The target was an alkylhydroperoxidase from Actinomycetes.

Target sequence: MQPRMPNPATILPQSYKGIGNLLAAVSSGGLPTAIVELTALRVSQLNGCATCINGHATTGAKAGLTTAQMLGVSAFRTSPFFDEAQKAALELAEALTLLAGSPEEPLDDALWKRVCAHYDETQRAALILNIATSNLFNRINIAVREDVESPFWLR

Starting minibinder sequence: SEEEFRELMGQIEEASDKFLDLVELVKEGADEEEISRVYDDLEEEVRSIGRKLKAAGRAASDEQARELYEEVDDSYNDIANSVPAFRKMHMPGQ

Predicted structure:
Amino acid sequence: MQPRMPNPATILPQSYKGIGNLLAAVSSGGLPTAIVELTALRVSQLNGCATCINGHATTGAKAGLTTAQMLGVSAFRTSPFFDEAQKAALELAEALTLLAGSPEEPLDDALWKRVCAHYDETQRAALILNIATSNLFNRINIAVREDVESPFWLR
Amino acid sequence: SEEEFRELMGQIEEASDKFLDLVELVKEGADEEEISRVYDDLEEEVRSIGRKLKAAGRAASDEQARELYEEVDDSYNDIANSVPAFRKMHMPGQ
């Protein structure tokens, strides 16, 4: 499948400069790498970004996520392979991605309270930004029809 | 020293030129293995500059030296943040 156009990063250099500052902010937030990758993978599944899903399978494995975790992230609520901090982050990722499904109150206070129980203020800032930038990457890659790399376990 | 900061700024400028060449290679659809090798070399070069800059900044004892450090550090952070961001924007698995 051919890309529709070159990635905006190759056309508009301020895009990667701005993204660079956002990613630096996220990385300074003290989030476990596993949380960063789990939430990015779930966001990518919800948005249907194939290239992003395959990419996070690679970076997720490098971050120490097991195959069972990566395959089961879409069913995390009933899985024994995720702890309560991971489940809270994954619910937040879903709530902040599926905005059209709950337009009046996308993020309920009960979920927010659980997030606060597991993540301090700095980590919560990074978590929100990580979810937001994951959505940004997904939209770019879907729009331009970015090529899908083969998963590392098929090569 | 002032000379050390000038040398570091020159190294940052060289890395920035290499990065712009890499952006063009990606836009032209160059081979993914070639692009990855160029990324790895460039990221290592940028990390090396960062280590030298950090050491020079700790040795900066007067206000003029600290002002030079901040100028070089701003330029360094621009490239140090841009390279990984560009990579993530078009190569999510990298």
């Amino acid at each position: 499948m051919q890309p529709r156009m070159p990635n905006p990063a190759t056309i508009l250099p301020q895009s990667y400069k701005g993204i660079g500052n956002l990613l630096a902010a996220v990385s300074s937030g003290g989030l476990p790498t596993a949380i960063v990758e789990l939430t990015a993978l779930r966001v990518s599944q919800l948005n249907g970004c194939a290239t992003c899903i395959n990419g996070h399978a690679t970076t997720g494995a490098k971050a120490g996520l097991t195959t069972a975790q990566m395959l089961g992230v879409s069913a995390f609520r009933t899985s024994p392979f995720f702890d309560e901090a991971q489940k809270a982050a994954l619910e937040l990722a879903e709530a902040l991605t599926l905005l059209a499904g709950s337009p009046e109150e996308p993020l309920d206070d009960a979920l927010w309270k659980r997030v606060c129980a597991h993540y301090d203020e700095t980590q919560r800032a990074a978590l929100i930004l990580n979810i937001a930038t994951s959505n940004l990457f997904n939209r770019i890659n879907i729009a331009v029809r970015e090529d899908v790399e083969s998963p590392f376990w098929l090569r | 020293s002032e000379e050390e900061f000038r040398e570091l700024m020159g190294q940052i400028e060289e890395a920035s030129d290499k990065f712009l060449d890499l952006v063009e290679l990606v836009k032209e659809g160059a081979d993914e293995e070639e692009i990855s090798r160029v990324y790895d070399d460039l990221e290592e070069e940028v990390r090396s500059i960062g280590r030298k800059l950090k050491a020079a900044g700790r040795a900066a004892s007067d206000e003029q030296a600290r002002e030079l450090y901040e100028e070089v550090d701003d330029s360094y952070n621009d490239i140090a943040n841009s390279v990984p961001a560009f990579r993530k924007m078009h190569m999510p698995g990298q």

All structures and binding effects here were computed rather than measured, and they could be mistaken.

## Trial 1: L20M and V23W

Together, L20M and V23W were predicted to weaken binding sharply. In the binder's first helix, V23 had rested against target T10, while L20 only grazed target Y16. The variant had no reliable pose. Tryptophan may have been too bulky for valine's space, but neither edit was tried alone.

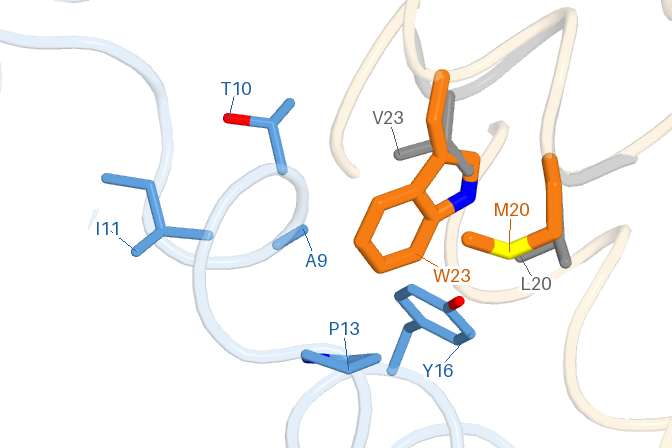
L20M and V23W overlaid on the earlier pose near target T10 and Y16, with old side chains gray, new ones orange and target residues blue. Dashes in these pictures mark polar contacts in a single prediction; the text counts only contacts that most of the models share.

## Trial 2: K88E

K88E, in helix 3, tightened the binder's modelled hold compared with the starting design. The lysine had lain against target L23, whereas the glutamate met target F137. Elsewhere, binder D78 gained a salt bridge to target K17 and binder M89 a backbone hydrogen bond to target N141. These indirect gains may have outweighed a new, unfavorable closeness between negatively charged binder E32 and target E146. This variant became the current lead.

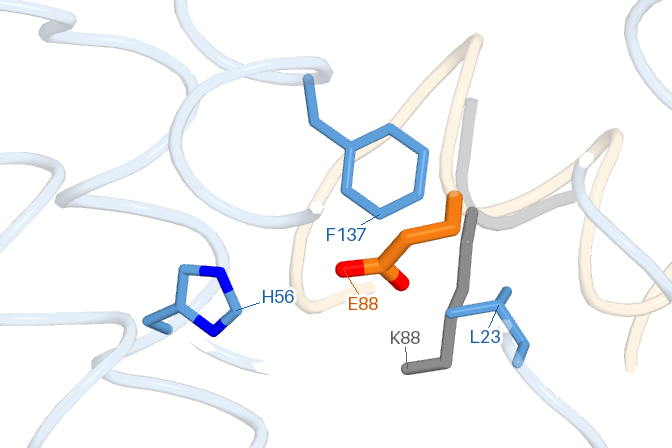
K88E beside target L23 and F137.

## Trial 3: F86Y

Predicted affinity was far lower with F86Y than for the current lead. This helix 3 phenylalanine had nestled against target A9, T10 and Y16, and the variant could not be placed with confidence. Tyrosine adds only a hydroxyl, suggesting little tolerance there for extra size or polarity.

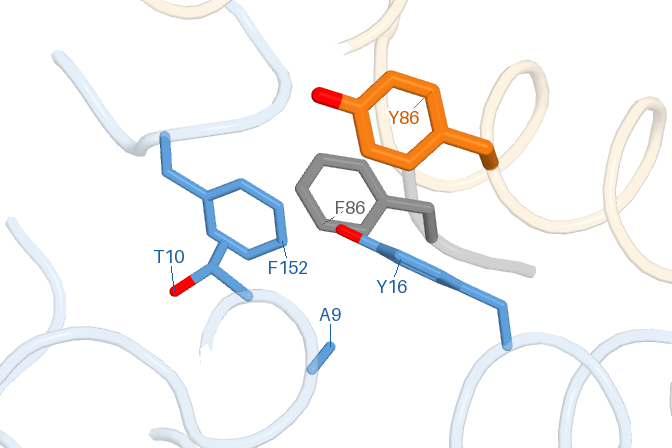
F86Y among target A9, T10 and Y16.

## Trial 4: H90Y and G93N

The variant with H90Y and G93N was expected to bind much less tightly than the current lead. Binder H90, in helix 3, had brushed target N7, N141 and E146, while G93, in the loop beyond, made a backbone hydrogen bond to target T59. No dependable pose emerged, and this trial could not separate the two edits.

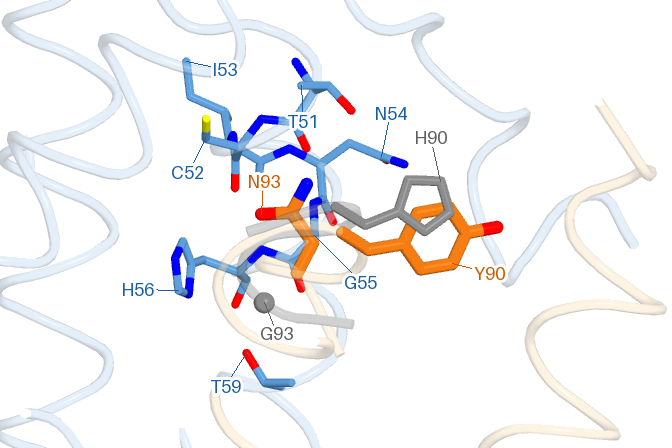
H90Y and G93N overlaid on the earlier pose near target C52, G55 and T59.

## Trial 5: A85Q

A85Q made a far weaker predicted binder than the current lead. The helix 3 alanine had tucked its methyl group against target Y16 and I19. A longer, polar glutamine probably did not fit, though there was no trustworthy pose to confirm it.

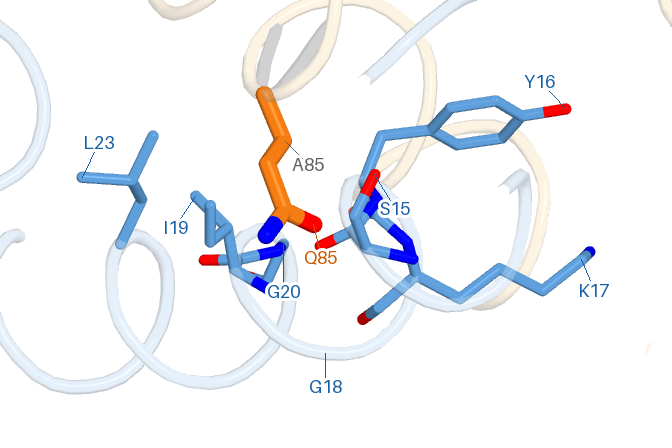
A85Q overlaid on the earlier pose near target Y16 and I19.

## Trial 6: N81I

N81I weakened predicted binding relative to the current lead. Both side chains sat against target G20 from helix 3, but the salt bridge between binder D78 and target K17 disappeared. The branched, nonpolar isoleucine apparently added no useful packing and may have disturbed that nearby pair.

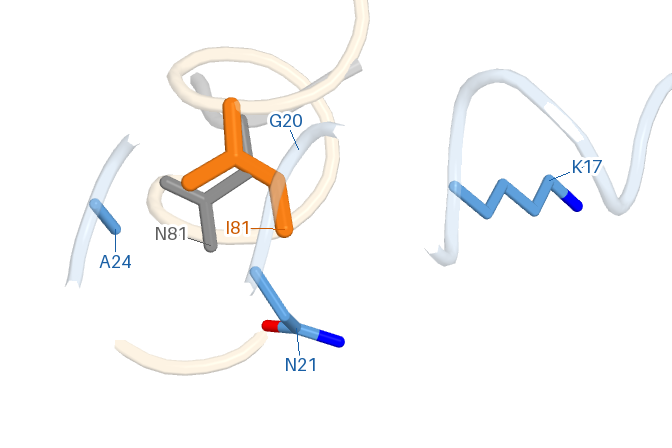
N81I beside target K17, G20 and N21.

## Trial 7: F86W

F86W left the modelled grip much looser than the current lead's. Phenylalanine's fit against target A9, T10 and Y16 gave way to an uncertain placement. With tyrosine also disfavored, an aromatic ring alone seemed insufficient, and its size probably mattered.

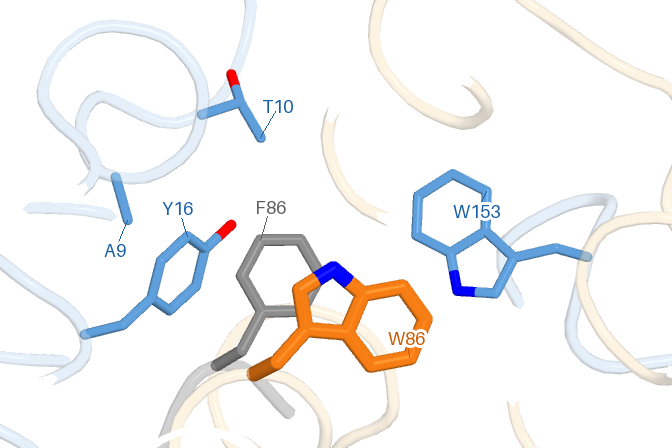
F86W among target A9, T10, Y16 and W153.

## Trial 8: S82Y and F86D

With S82Y and F86D, computed affinity fell far below that of the current lead. Both helix 3 positions had touched target Y16, and the variant found no convincing pose. Tyrosine could have crowded the serine's spot, while aspartate put a charge where a nonpolar ring had been. Either or both could have been responsible.

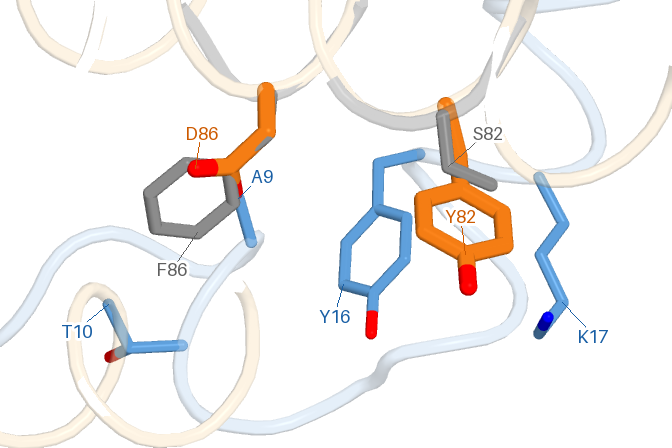
S82Y and F86D overlaid on the earlier pose near target A9, T10 and Y16.

## Trial 9: G93N

Taken alone, G93N was expected to bind less tightly than the current lead. The loop glycine's backbone hydrogen bond to target T59 gave way to one with target K62, and the asparagine touched and hydrogen-bonded to target T58. The pose also shifted. Binder N81 gained a hydrogen bond to target N21, among other new contacts, while binder F86 left target A9 and T10. This mixed exchange did not clearly explain the decline.

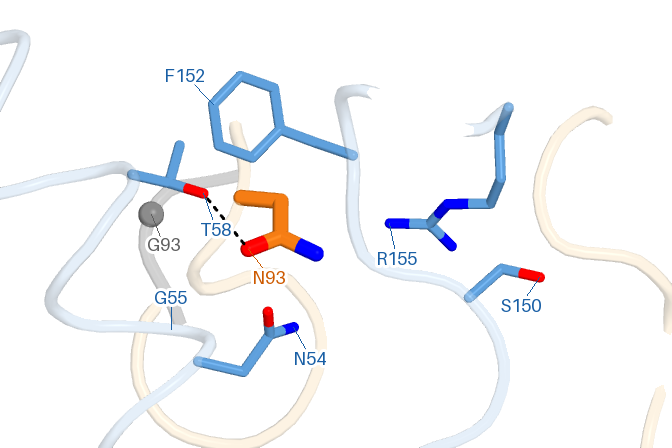
G93N near target G55 and T58, with the old binder overlaid on the new pose.

## Trial 10: H90Y

H90Y by itself gave a much weaker predicted binder than the current lead. Although the histidine had only skimmed target N7, N141 and E146, replacing it left no reliable pose, perhaps because tyrosine needed more room. This edit alone could account for the large drop in trial 4.

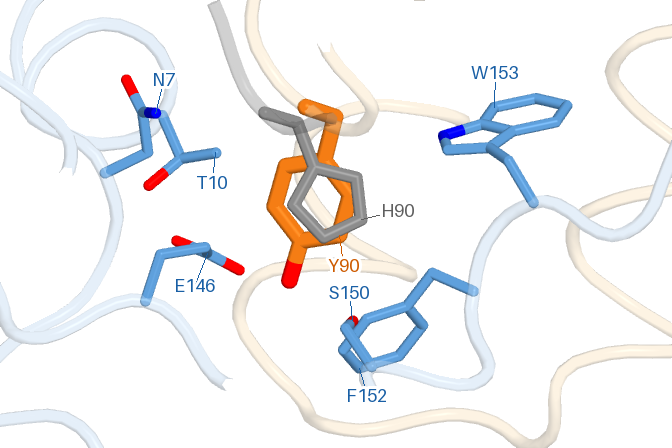
H90Y near target N7, T10 and E146.

## Trial 11: K27H

K27H, in helix 1, reduced predicted binding relative to the current lead. Histidine kept the lysine's contact with target T10 and added target P6. The like-charge encounter between binder E32 and target E146 vanished, but so did the backbone hydrogen bond between binder M89 and target N141. Giving up lysine's positive charge or reach may have mattered.

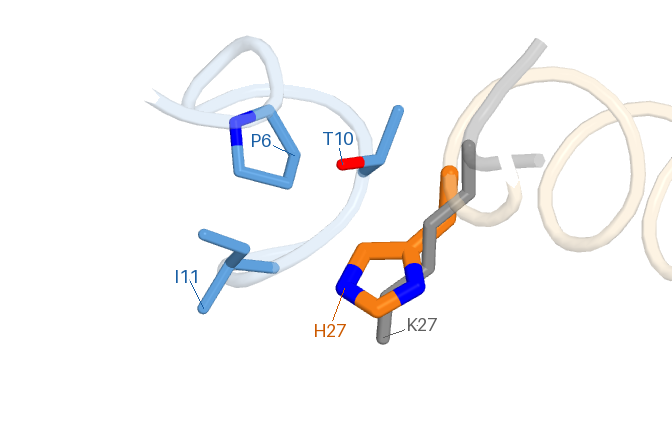
K27H beside target P6, T10 and I11.

## Trial 12: V26K

V26K made the modelled hold tighter than the current lead's. Like valine, the helix 1 lysine leaned on target T10, but its long side chain also formed a salt bridge with target E146. That glutamate was no longer close to binder E32, so a repulsion had been traded for an attraction.

Binder V23 also met target Y16, binder D78 settled against target K17, and binder N81 hydrogen-bonded to target N21, while binder F86 left target A9 and T10. All these secondary changes, including the relieved repulsion, had also accompanied G93N, making the salt bridge the likeliest source of the gain. V26K joined K88E in the current lead.

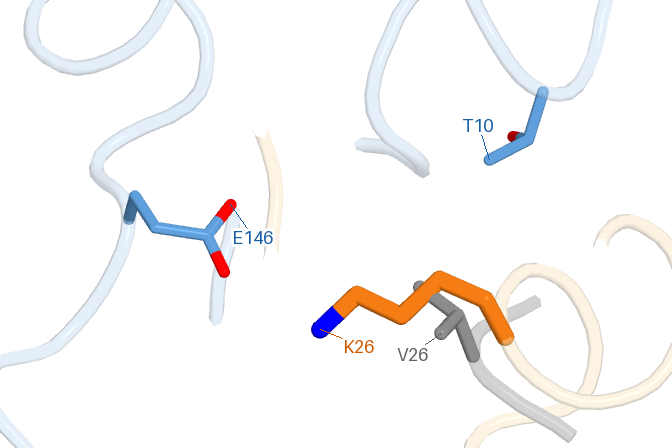
V26K beside target T10 and E146.

## Trial 13: F86Y with K26 in place

Tried on the updated current lead, F86Y lowered predicted affinity, though less severely than before. Tyrosine kept phenylalanine's contact with target Y16, but binder K26 lost its salt bridge to target E146. Accommodating the hydroxyl may have upset that pairing.

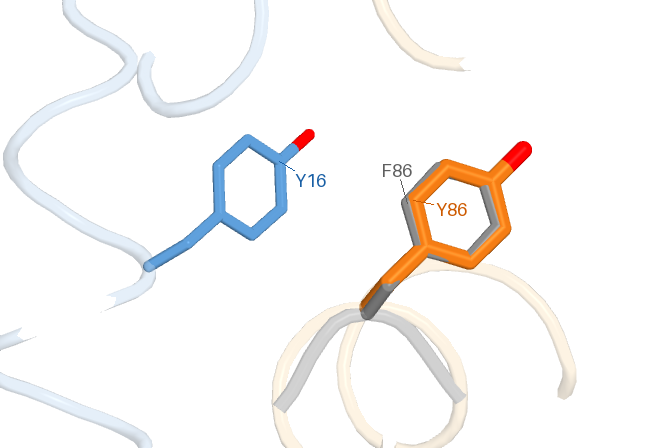
F86Y beside target Y16.

## Trial 14: M89I

The M89I variant was expected to bind less tightly than the current lead. From helix 3, methionine had reached target A9, Y16, I19 and F137. Isoleucine touched only Y16 and I19, and binder K26 again lost its salt bridge. This hydrophobic patch seemed to suit a long, flexible side chain better than a shorter, branched one.

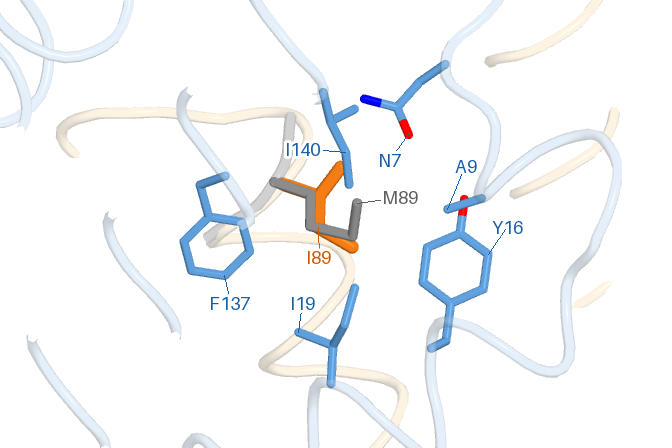
M89I among target A9, Y16, I19 and F137.

## Trial 15: K27E

K27E produced a weaker predicted binder than the current lead. Glutamate lay against target P6 and T10 just as lysine had, so the contacts offered no explanation. Together with K27H, the result hinted at a preference for positive charge or greater length.

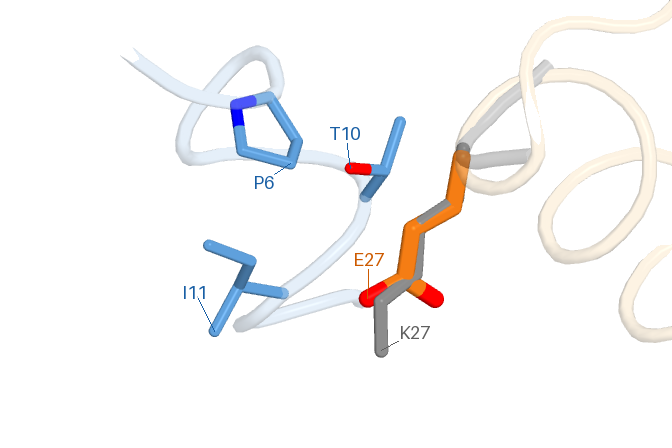
K27E beside target P6, T10 and I11.

## Trial 16: E33W and P84V

E33W and P84V together improved predicted binding over the current lead. In helix 2, tryptophan took over glutamate's contact with target F152, plausibly a better match for that aromatic ring. In helix 3, valine grazed target L23 as lightly as proline had, though removing a proline may have steadied the helix.

Binder P92 gained a backbone hydrogen bond to target W153, while binder E88 lost touch with target F137. Neither edit could be credited separately, and both were carried into the current lead.

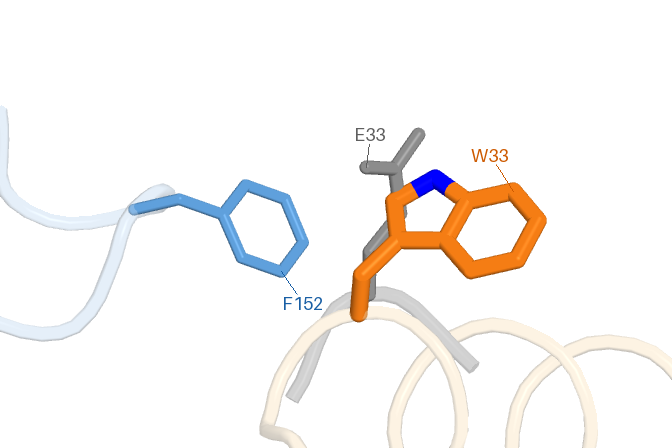
E33W beside target F152.

## Trial 17: E32H

E32H left the modelled hold about as it was in the current lead. The helix 2 glutamate had lain along target P151, F152 and W153, hydrogen-bonding to the backbone of F152. Histidine met target E149 instead, binder S36 left target F152, and binder P92 lost its bond to target W153. Those contacts were apparently dispensable or compensated for, and the edit was not kept.

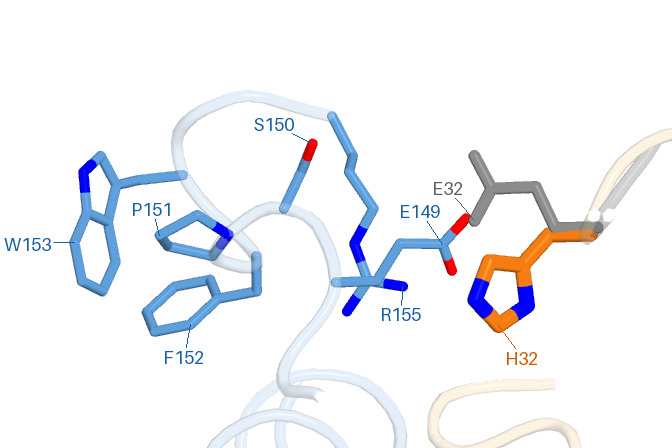
E32H near target E149, P151, F152 and W153.

## Trial 18: K27L and E88P

With K27L and E88P, computed affinity was far below the current lead's. Binder K27 had rested on target P6 and T10, and binder E88 on target L23, but the variant had no credible pose. Proline lacks the backbone hydrogen that helices rely on and may have distorted helix 3, although losing the lysine could also have contributed.

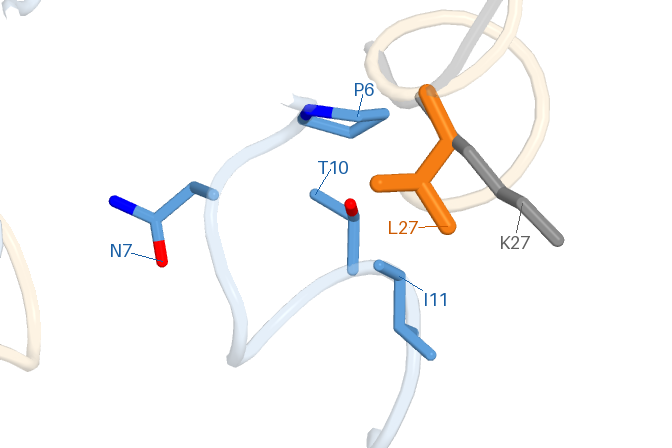
K27L overlaid on the earlier pose near target P6 and T10.

## What this target wants

The best design came from trial 16 and carried V26K, E33W, P84V and K88E. It was predicted to bind far better than the starting design, with a confidently modelled interface.

Final sequence: SEEEFRELMGQIEEASDKFLDLVELKKEGADEWEISRVYDDLEEEVRSIGRKLKAAGRAASDEQARELYEEVDDSYNDIANSVVAFREMHMPGQ

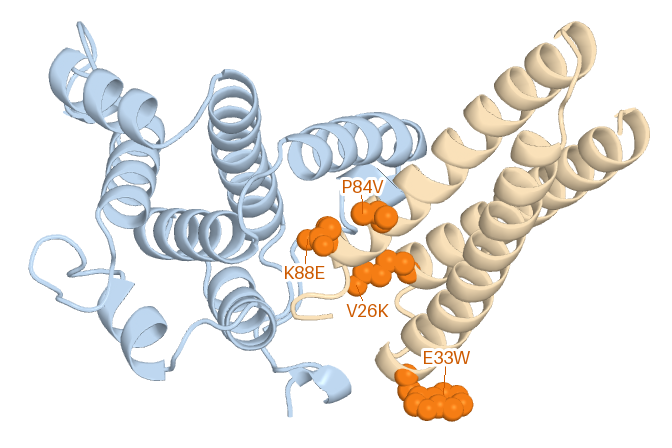
The final complex, with the target pale blue, the binder pale orange and side chains that differ from the start as orange spheres.

The predictions favored a close-fitting helix 3 around target Y16 and I19, with a small alanine at binder position 85, phenylalanine at 86, flexible methionine at 89 and histidine at 90. Polar partners flanked that core, with binder D78 paired to target K17 and binder N81 to target N21. Glutamate was preferred to lysine at binder position 88, possibly for indirect reasons.

On helix 1, they favored lysine at 26 to reach target E146, and at 27 beside target P6 and T10. Binder W33, against target F152, and binder V84 were favored as a pair, and glycine was preferred to asparagine at binder position 93.

The predictions argued against larger side chains at binder positions 85, 86 and 90, isoleucine at 81 or 89, and replacing the lysine at 27. Tryptophan at 23, tyrosine at 82, aspartate at 86 and proline at 88 also looked risky, though each was seen only alongside another edit.